# Fitting a helical minibinder to a CDC48 N-terminal subdomain

How should a binder cover a surface where nonpolar and charged groups lie side by side? The target, a CDC48 N-terminal subdomain domain-containing protein from Mesangiospermae, presents strands bearing leucine, isoleucine and threonine among aspartates and lysines. A 63-residue minibinder has to bury the nonpolar groups while leaving the charges with either water or a partner. All structures and binding outcomes here are computational predictions, not experimental measurements.

Target sequence: MANQAESFDSKGTKHDFNTVILERKKAPNRLIVDEAINGDNSVVTLHPETMEKLQLFRGDTILIKGKKRKDTIYIALADDTCDEAKIRMNKVVRSNLRVRLGDVVSVH

Starting binder: MSEAEIRAILFDYYYEERKAMIQRDLRRLRELRAAGDYEESARTRREHFRKDAEYNAILDALQ

Co-folded model of the target and the binder:
């Protein structure tokens, strides 16, 4: 009788929206490649909130997995001008990972 | 053995060697950062990217 609040009333539609939201939250390490204006080939940039979700500090070394089984390591820096869903990397970094602007990479 | 088969074997060999190098250097760099050893961290990172560039050139040539 306690914790019952509408357990019988809501099925389907409301549950579907919550499921979509939870699925996006389950993959905070999947980020969309964005352009970087700095020339440092060893650095990628993330939003501070994304850094916190991934338990990263500025200057940490991270593994990024790209396309065609390409993965390599980079220094992660924080910049709040970067969108939370994006990771900034220059053309050299993108070439090494075999990705283009708008592709998705995973951070580990 | 065909040329394509030889190329695939070599690709897998260098891919696994590069993967092992990445895991070793990642672990080492994380240890050096935790120890505050800035000089060795910088040296290790420079050497890592030098080795990585060589591997990528080899793997690209084998694709």
């Amino acid at each position: 009788m306690a914790n019952q609040a509408e357990s019988f009333d809501s099925k389907g539609t409301k549950h579907d929206f919550n499921t979509v939201i939870l699925e996006r939250k389950k993959a905070p390490n999947r980020l969309i490649v964005d352009e970087a204006i700095n020339g440092d080939n060893s650095v990628v940039t993330l939003h501070p909130e994304t850094m916190e979700k991934l338990q990263l500090f500025r200057g940490d070394t991270i593994l990024i997995k790209g396309k065609k089984r390409k993965d390599t390591i980079y220094i992660a820096l924080a910049d709040d001008t970067c969108d939370e869903a994006k990771i900034r990397m220059n053309k050299v970094v993108r070439s090494n990972l075999r990705v283009r602007l708008g592709d998705v990479v995973s951070v580990h | 053995m065909s040329e394509a088969e030889i190329r695939a074997i070599l690709f897998d060999y260098y891919y696994e060697e590069r993967k092992a190098m990445i895991q070793r250097d990642l672990r080492r760099l994380r240890e050096l950062r935790a120890a505050g050893d800035y000089e060795e961290s910088a040296r290790t990172r420079r050497e890592h990217f030098r080795k990585d560039a060589e591997y990528n050139a080899i793997l690209d040539a084998l694709q």

Each variant is built from the best design so far and compared with it. Substitutions are always in the binder.

## I22T

Binder I22, in helix 1, rests against target I73. Threonine is favored by the calculation and is carried forward. T22 keeps that contact, while binder L26 gains packing against target L63. The smaller side chain may let the helix settle more comfortably.

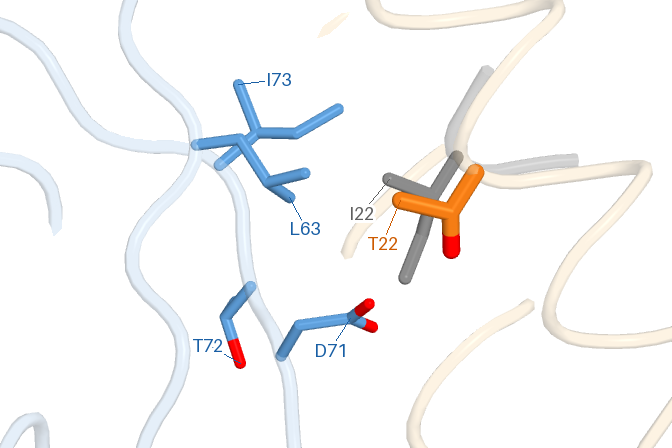
I22T, with the old side chain gray, the new one orange, and target L63, D71, T72 and I73 blue. The close-ups each come from a single predicted structure, whose polar contacts are dashed; the text counts only contacts that most of the models share.

## R30Y

Binder R30 hydrogen-bonds to the target backbone at T61 and H108. With tyrosine, predicted affinity is far lower. No reliable pose emerges, plausibly because a single hydroxyl cannot replace arginine's several hydrogen-bond donors.

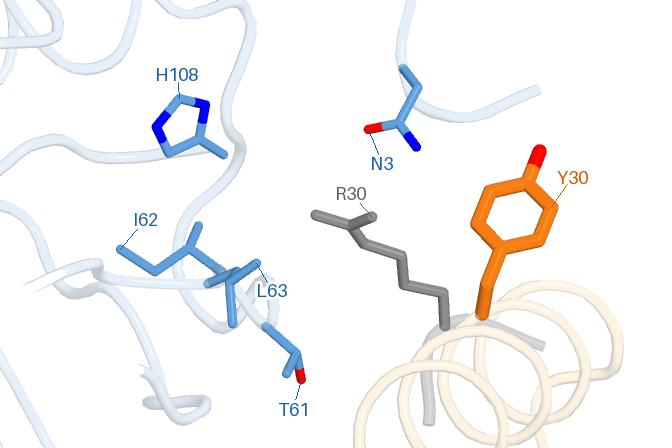
R30Y beside target T61, I62, L63 and H108.

## Q23F

Binder Q23 only grazes target L63. The variant scores far below the best design so far. Its placement on the target is uncertain, so contacts offer no explanation.

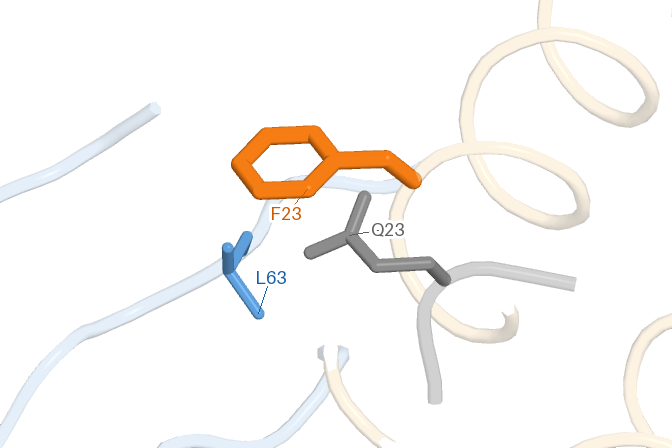
Q23F beside target L63.

## R45K

In helix 2, binder R45 hydrogen-bonds to target T61 and lies against target I75. Lysine is strongly disfavored by the calculation, and no dependable complex is modelled. Since the charge is preserved, side-chain shape or hydrogen-bond geometry may be what matters.

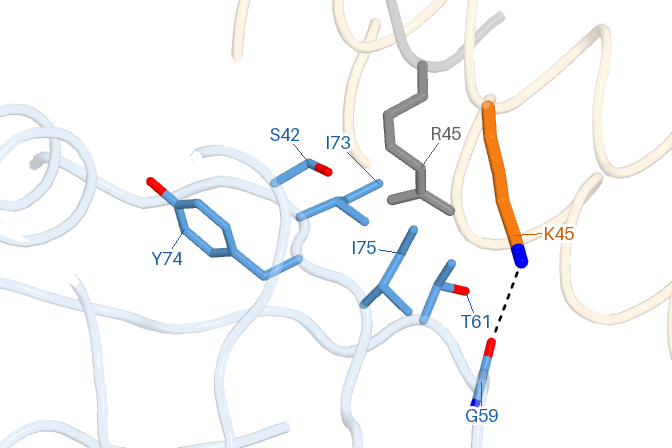
R45K near target T61, I73 and I75.

## K19E/A20K/Q23F/D52F

Binder K19 and A20 have no stable target contacts, while Q23 and D52 brush target L63 and T72, respectively. Together these substitutions are expected to enhance affinity greatly, and all four are kept.

E19 forms a salt bridge with target K65, F23 packs against target L63 and H108, and F52 meets target T72. K20 remains unpaired. Elsewhere, binder D12 and Y15 gain polar contacts with target R69 and D71, respectively. Charge pairing and nonpolar burial probably both help, but no single substitution can take the credit. Q23F, disfavored alone, is accommodated in this company.

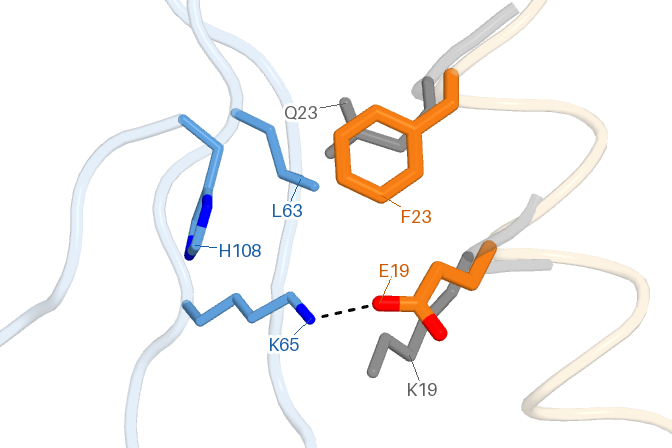
Q23F and K19E near target L63, K65 and H108, with the old binder laid onto the new pose.

## D12S/L29F/R30N/F52L

Binder D12 pairs with target R69, L29 and F52 contact target T61 and T72, and R30 bonds to the target backbone. This variant is expected to be a much weaker binder. It has no trustworthy pose. Losing R30 is a plausible cause, as with R30Y, though the other substitutions may contribute.

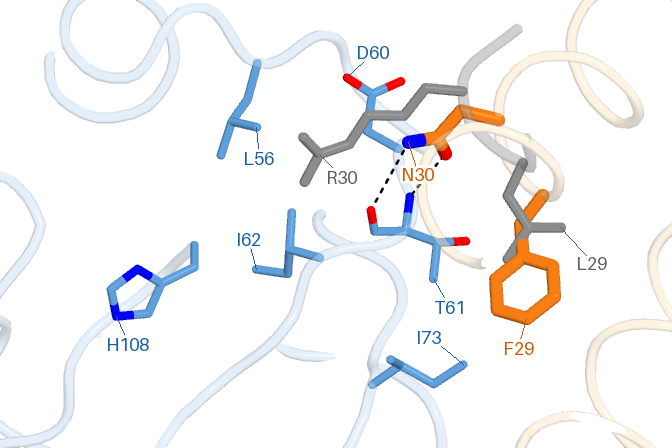
R30N and L29F near target D60, T61 and H108.

## R18M/E19D/K20A/T22V

Binder R18 pairs with target D71 and bonds to the backbone of target R69. E19 pairs with target K65, K20 has no partner, and T22 now leans on target L63. Predicted affinity is lower for this combination.

M18 makes no stable contact, V22 touches the target only lightly, and D19 sits near the like charge of target D71. Binder D12 and Y15 also lose polar contacts, suggesting a wider disturbance along helix 1.

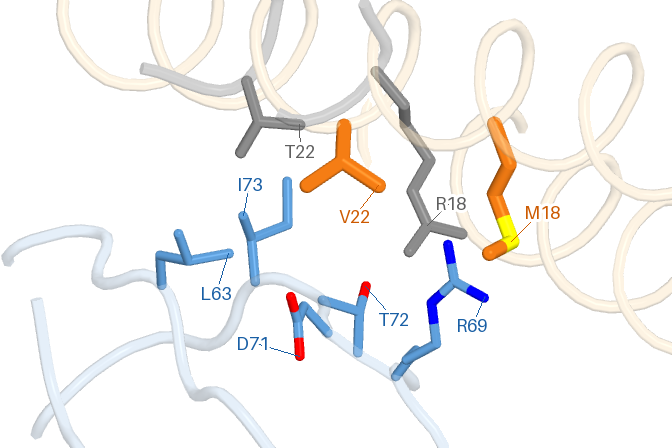
T22V and R18M near target L63, R69, D71 and I73.

## A42D

Binder A42, in helix 2, has no lasting contact with the target. Aspartate is expected to reduce affinity sharply. D42 makes no contact either, but binder R33 loses its hydrogen bond to the backbone of target R58. The contacts explain little, and the effect may be indirect, since aspartate suits helices less well than alanine.

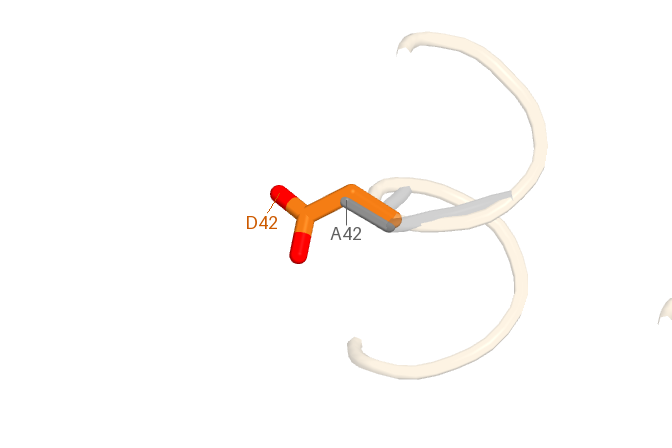
A42D, with the old binder laid onto the new pose and no target residue close enough to draw.

## R18A/F23E/L26M/R30F

Binder R18 and R30 supply polar bonds to the target, F23 covers target L63 and H108, and L26 nestles among target T61, I62, L63 and I73. The variant scores far below the best design so far and cannot be placed with confidence. Removing two arginines while putting an acid beside nonpolar surface probably carries several costs at once.

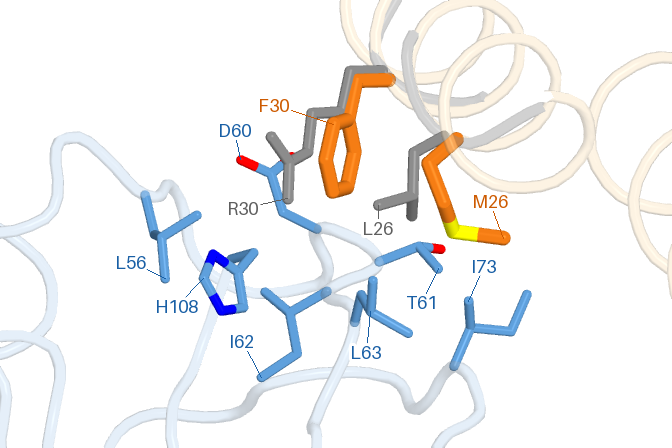
L26M and R30F near target T61, I62, L63 and H108, with the variant laid onto the earlier design's pose.

## H48L

Binder H48 sits against target I73. The calculation strongly favors leucine, which joins the best design so far.

L48 contacts the same isoleucine, and a wholly nonpolar side chain probably suits it better than a polar ring. The surroundings also adjust: binder F49 gains target T61, F52 gains target L63, and R33 trades contacts with target R58 and G59 for target F57. Binder L29 loosens from target T61.

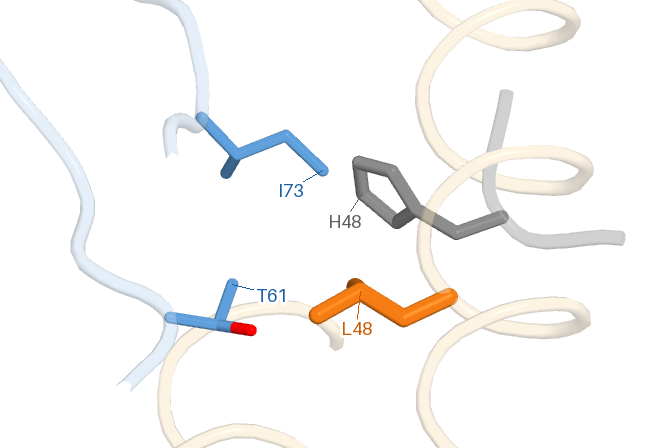
H48L beside target T61 and I73.

## R45Q

Binder R45 now only skims target T61 and I75. Predicted affinity is essentially unchanged with glutamine, so R45 stays. Q45 hydrogen-bonds to target T61, and a positive charge appears unnecessary here in this background.

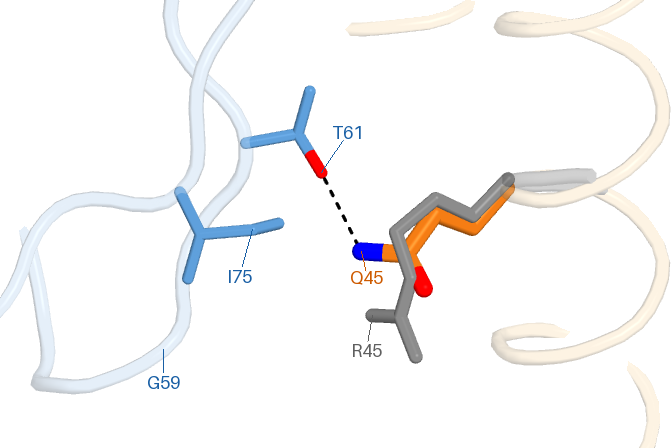
R45Q near target G59, T61 and I75.

## F52A

Binder F52 spans target L63, D71, T72 and I73. Alanine scores about level with it and is not adopted. A52 retains target I73, while binder R18 gains a backbone bond at target D71 and R45 packs against target I75. Either these contacts compensate or the ring contributes less than its reach suggests.

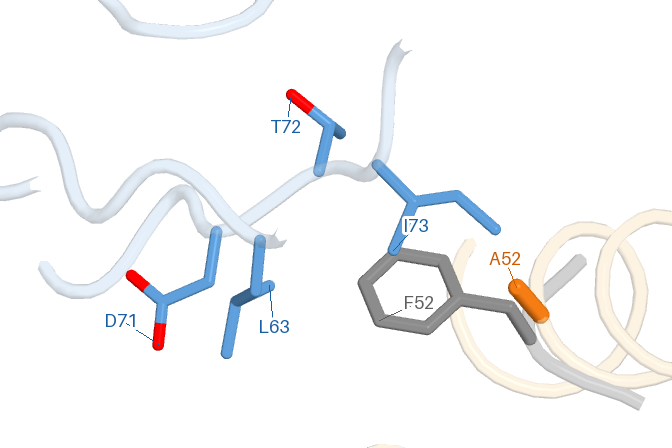
F52A near target L63, D71, T72 and I73.

## F23L

Binder F23 lies over target L63 and H108. The calculation neither favors nor disfavors leucine, and F23 remains. L23 makes only glancing contact with both, so close aromatic packing seems dispensable here.

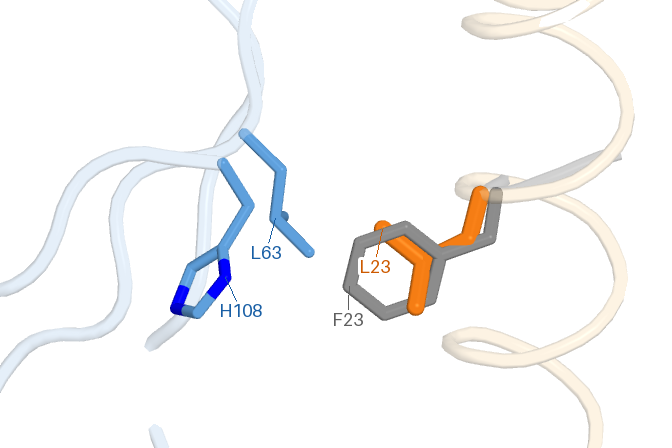
F23L beside target L63 and H108.

## L29R

Binder L29 makes marginal contact with target T61. Arginine is expected to give a far weaker binder. R29 forms a salt bridge with target D60, but binder L26 loses target L63, and the binder's own D60 loses its salt bridge to target K70. The new pair may come at the expense of the overall fit.

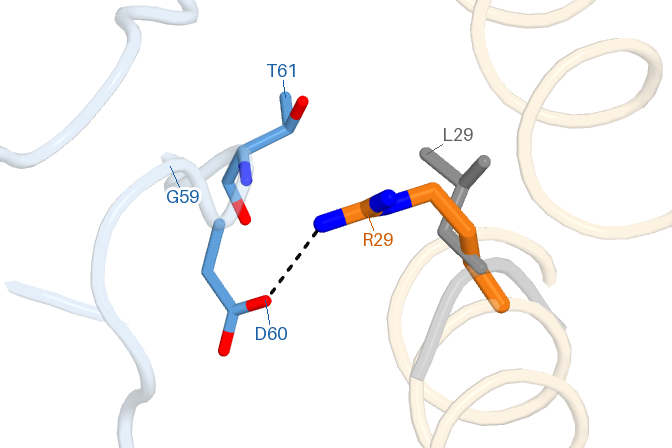
L29R near target G59, D60 and T61.

## R18M/E19D/R45Q/F52N

Binder R18 and E19 pair with target D71 and K65, R45 skims target T61 and I75, and F52 covers target L63 and D71 through I73. Predicted affinity hardly moves, and the set is not kept.

M18 gives up its salt bridge, while D19 still reaches target K65 despite lying near target D71. Q45 bonds to target T61, and N52 contacts target I73. New contacts from binder Y15 and F23 to target K65 may offset the losses.

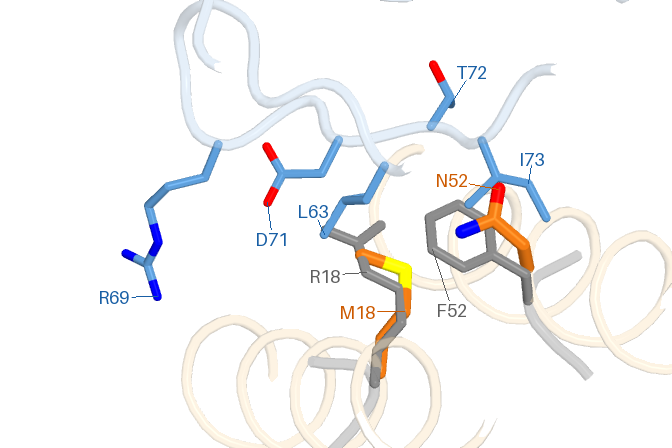
F52N and R18M near target L63, R69, D71 and I73.

## E17R/R18M/K20A/N56Q

Of these binder residues, only R18 has a steady partner, target D71. The variant scores about the same as the best design so far, which is retained. R17 and A20 make no stable contact, and M18 just brushes target D71. Q56 bonds to that residue's backbone and binder Q63 to target K70, perhaps balancing the lost salt bridge.

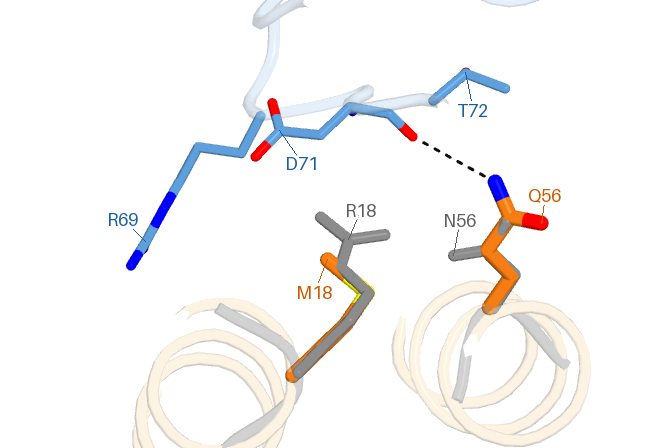
R18M and N56Q near target R69, D71 and T72.

## F52M

Binder F52 packs across target L63, D71, T72 and I73. Methionine is expected to leave affinity much as it is, and is not carried forward. M52 keeps target T72 and I73, adding to the signs that this position is permissive.

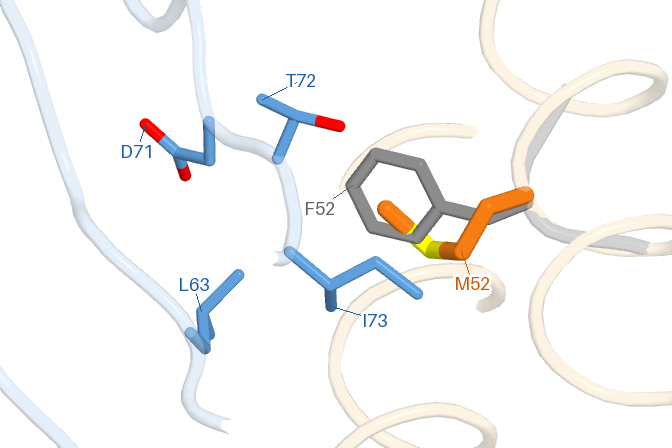
F52M near target L63, D71, T72 and I73.

## F49A

Binder F49 presses against target T61 and I73. The calculation shows no clear preference, so phenylalanine stays. A49 scarcely reaches target I73, and binder Q63 gains a hydrogen bond to target K70. The ring may be expendable while binder L48 and F52 remain.

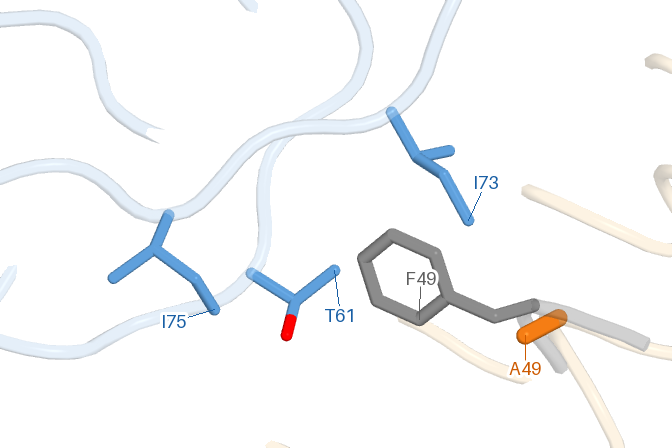
F49A near target T61, I73 and I75.

## The resulting design: K19E/A20K/I22T/Q23F/H48L/D52F

The best design overall is the one reached with H48L. Its predicted affinity is far higher than that of the starting binder, and its interface is modelled with confidence.

Final sequence: MSEAEIRAILFDYYYEEREKMTFRDLRRLRELRAAGDYEESARTRRELFRKFAEYNAILDALQ

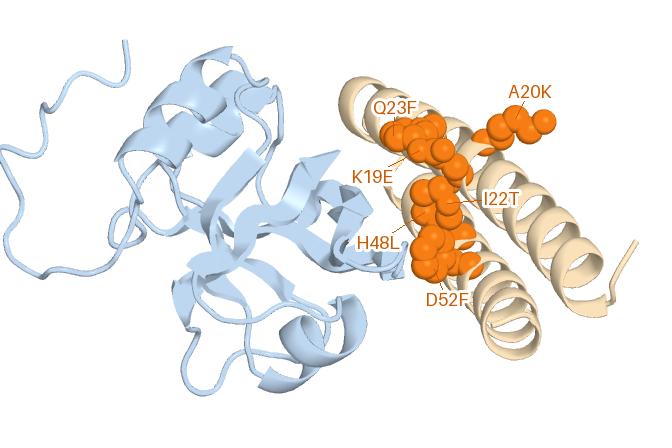
The final complex, with the target pale blue, the binder pale orange, and side chains that differ from the start as orange spheres.

## What this target wants from a binder

The predictions favor a largely nonpolar center, with binder T22, F23 and L26 around target L63, and L48, F49 and F52 around target I73. Threonine at 22 and especially leucine at 48 have support from single substitutions. Positions 23, 49 and 52 each tolerate a smaller side chain in the final background.

Around this center, the favored design pairs opposite charges: binder D12 with target R69, E19 with target K65, R33 with target D60, and binder D60 with target K70. Binder R18 pairs with target D71 but appears replaceable in some combinations. Arginine at 30, which bonds to the target backbone, seems worth preserving, since every variant lacking it is strongly disfavored.

The predictions also argue against arginine at binder position 29, aspartate at 42 and, in the background tested, lysine at 45, where glutamine is later tolerated. They favor keeping both helices well seated over adding a salt bridge that costs existing contacts.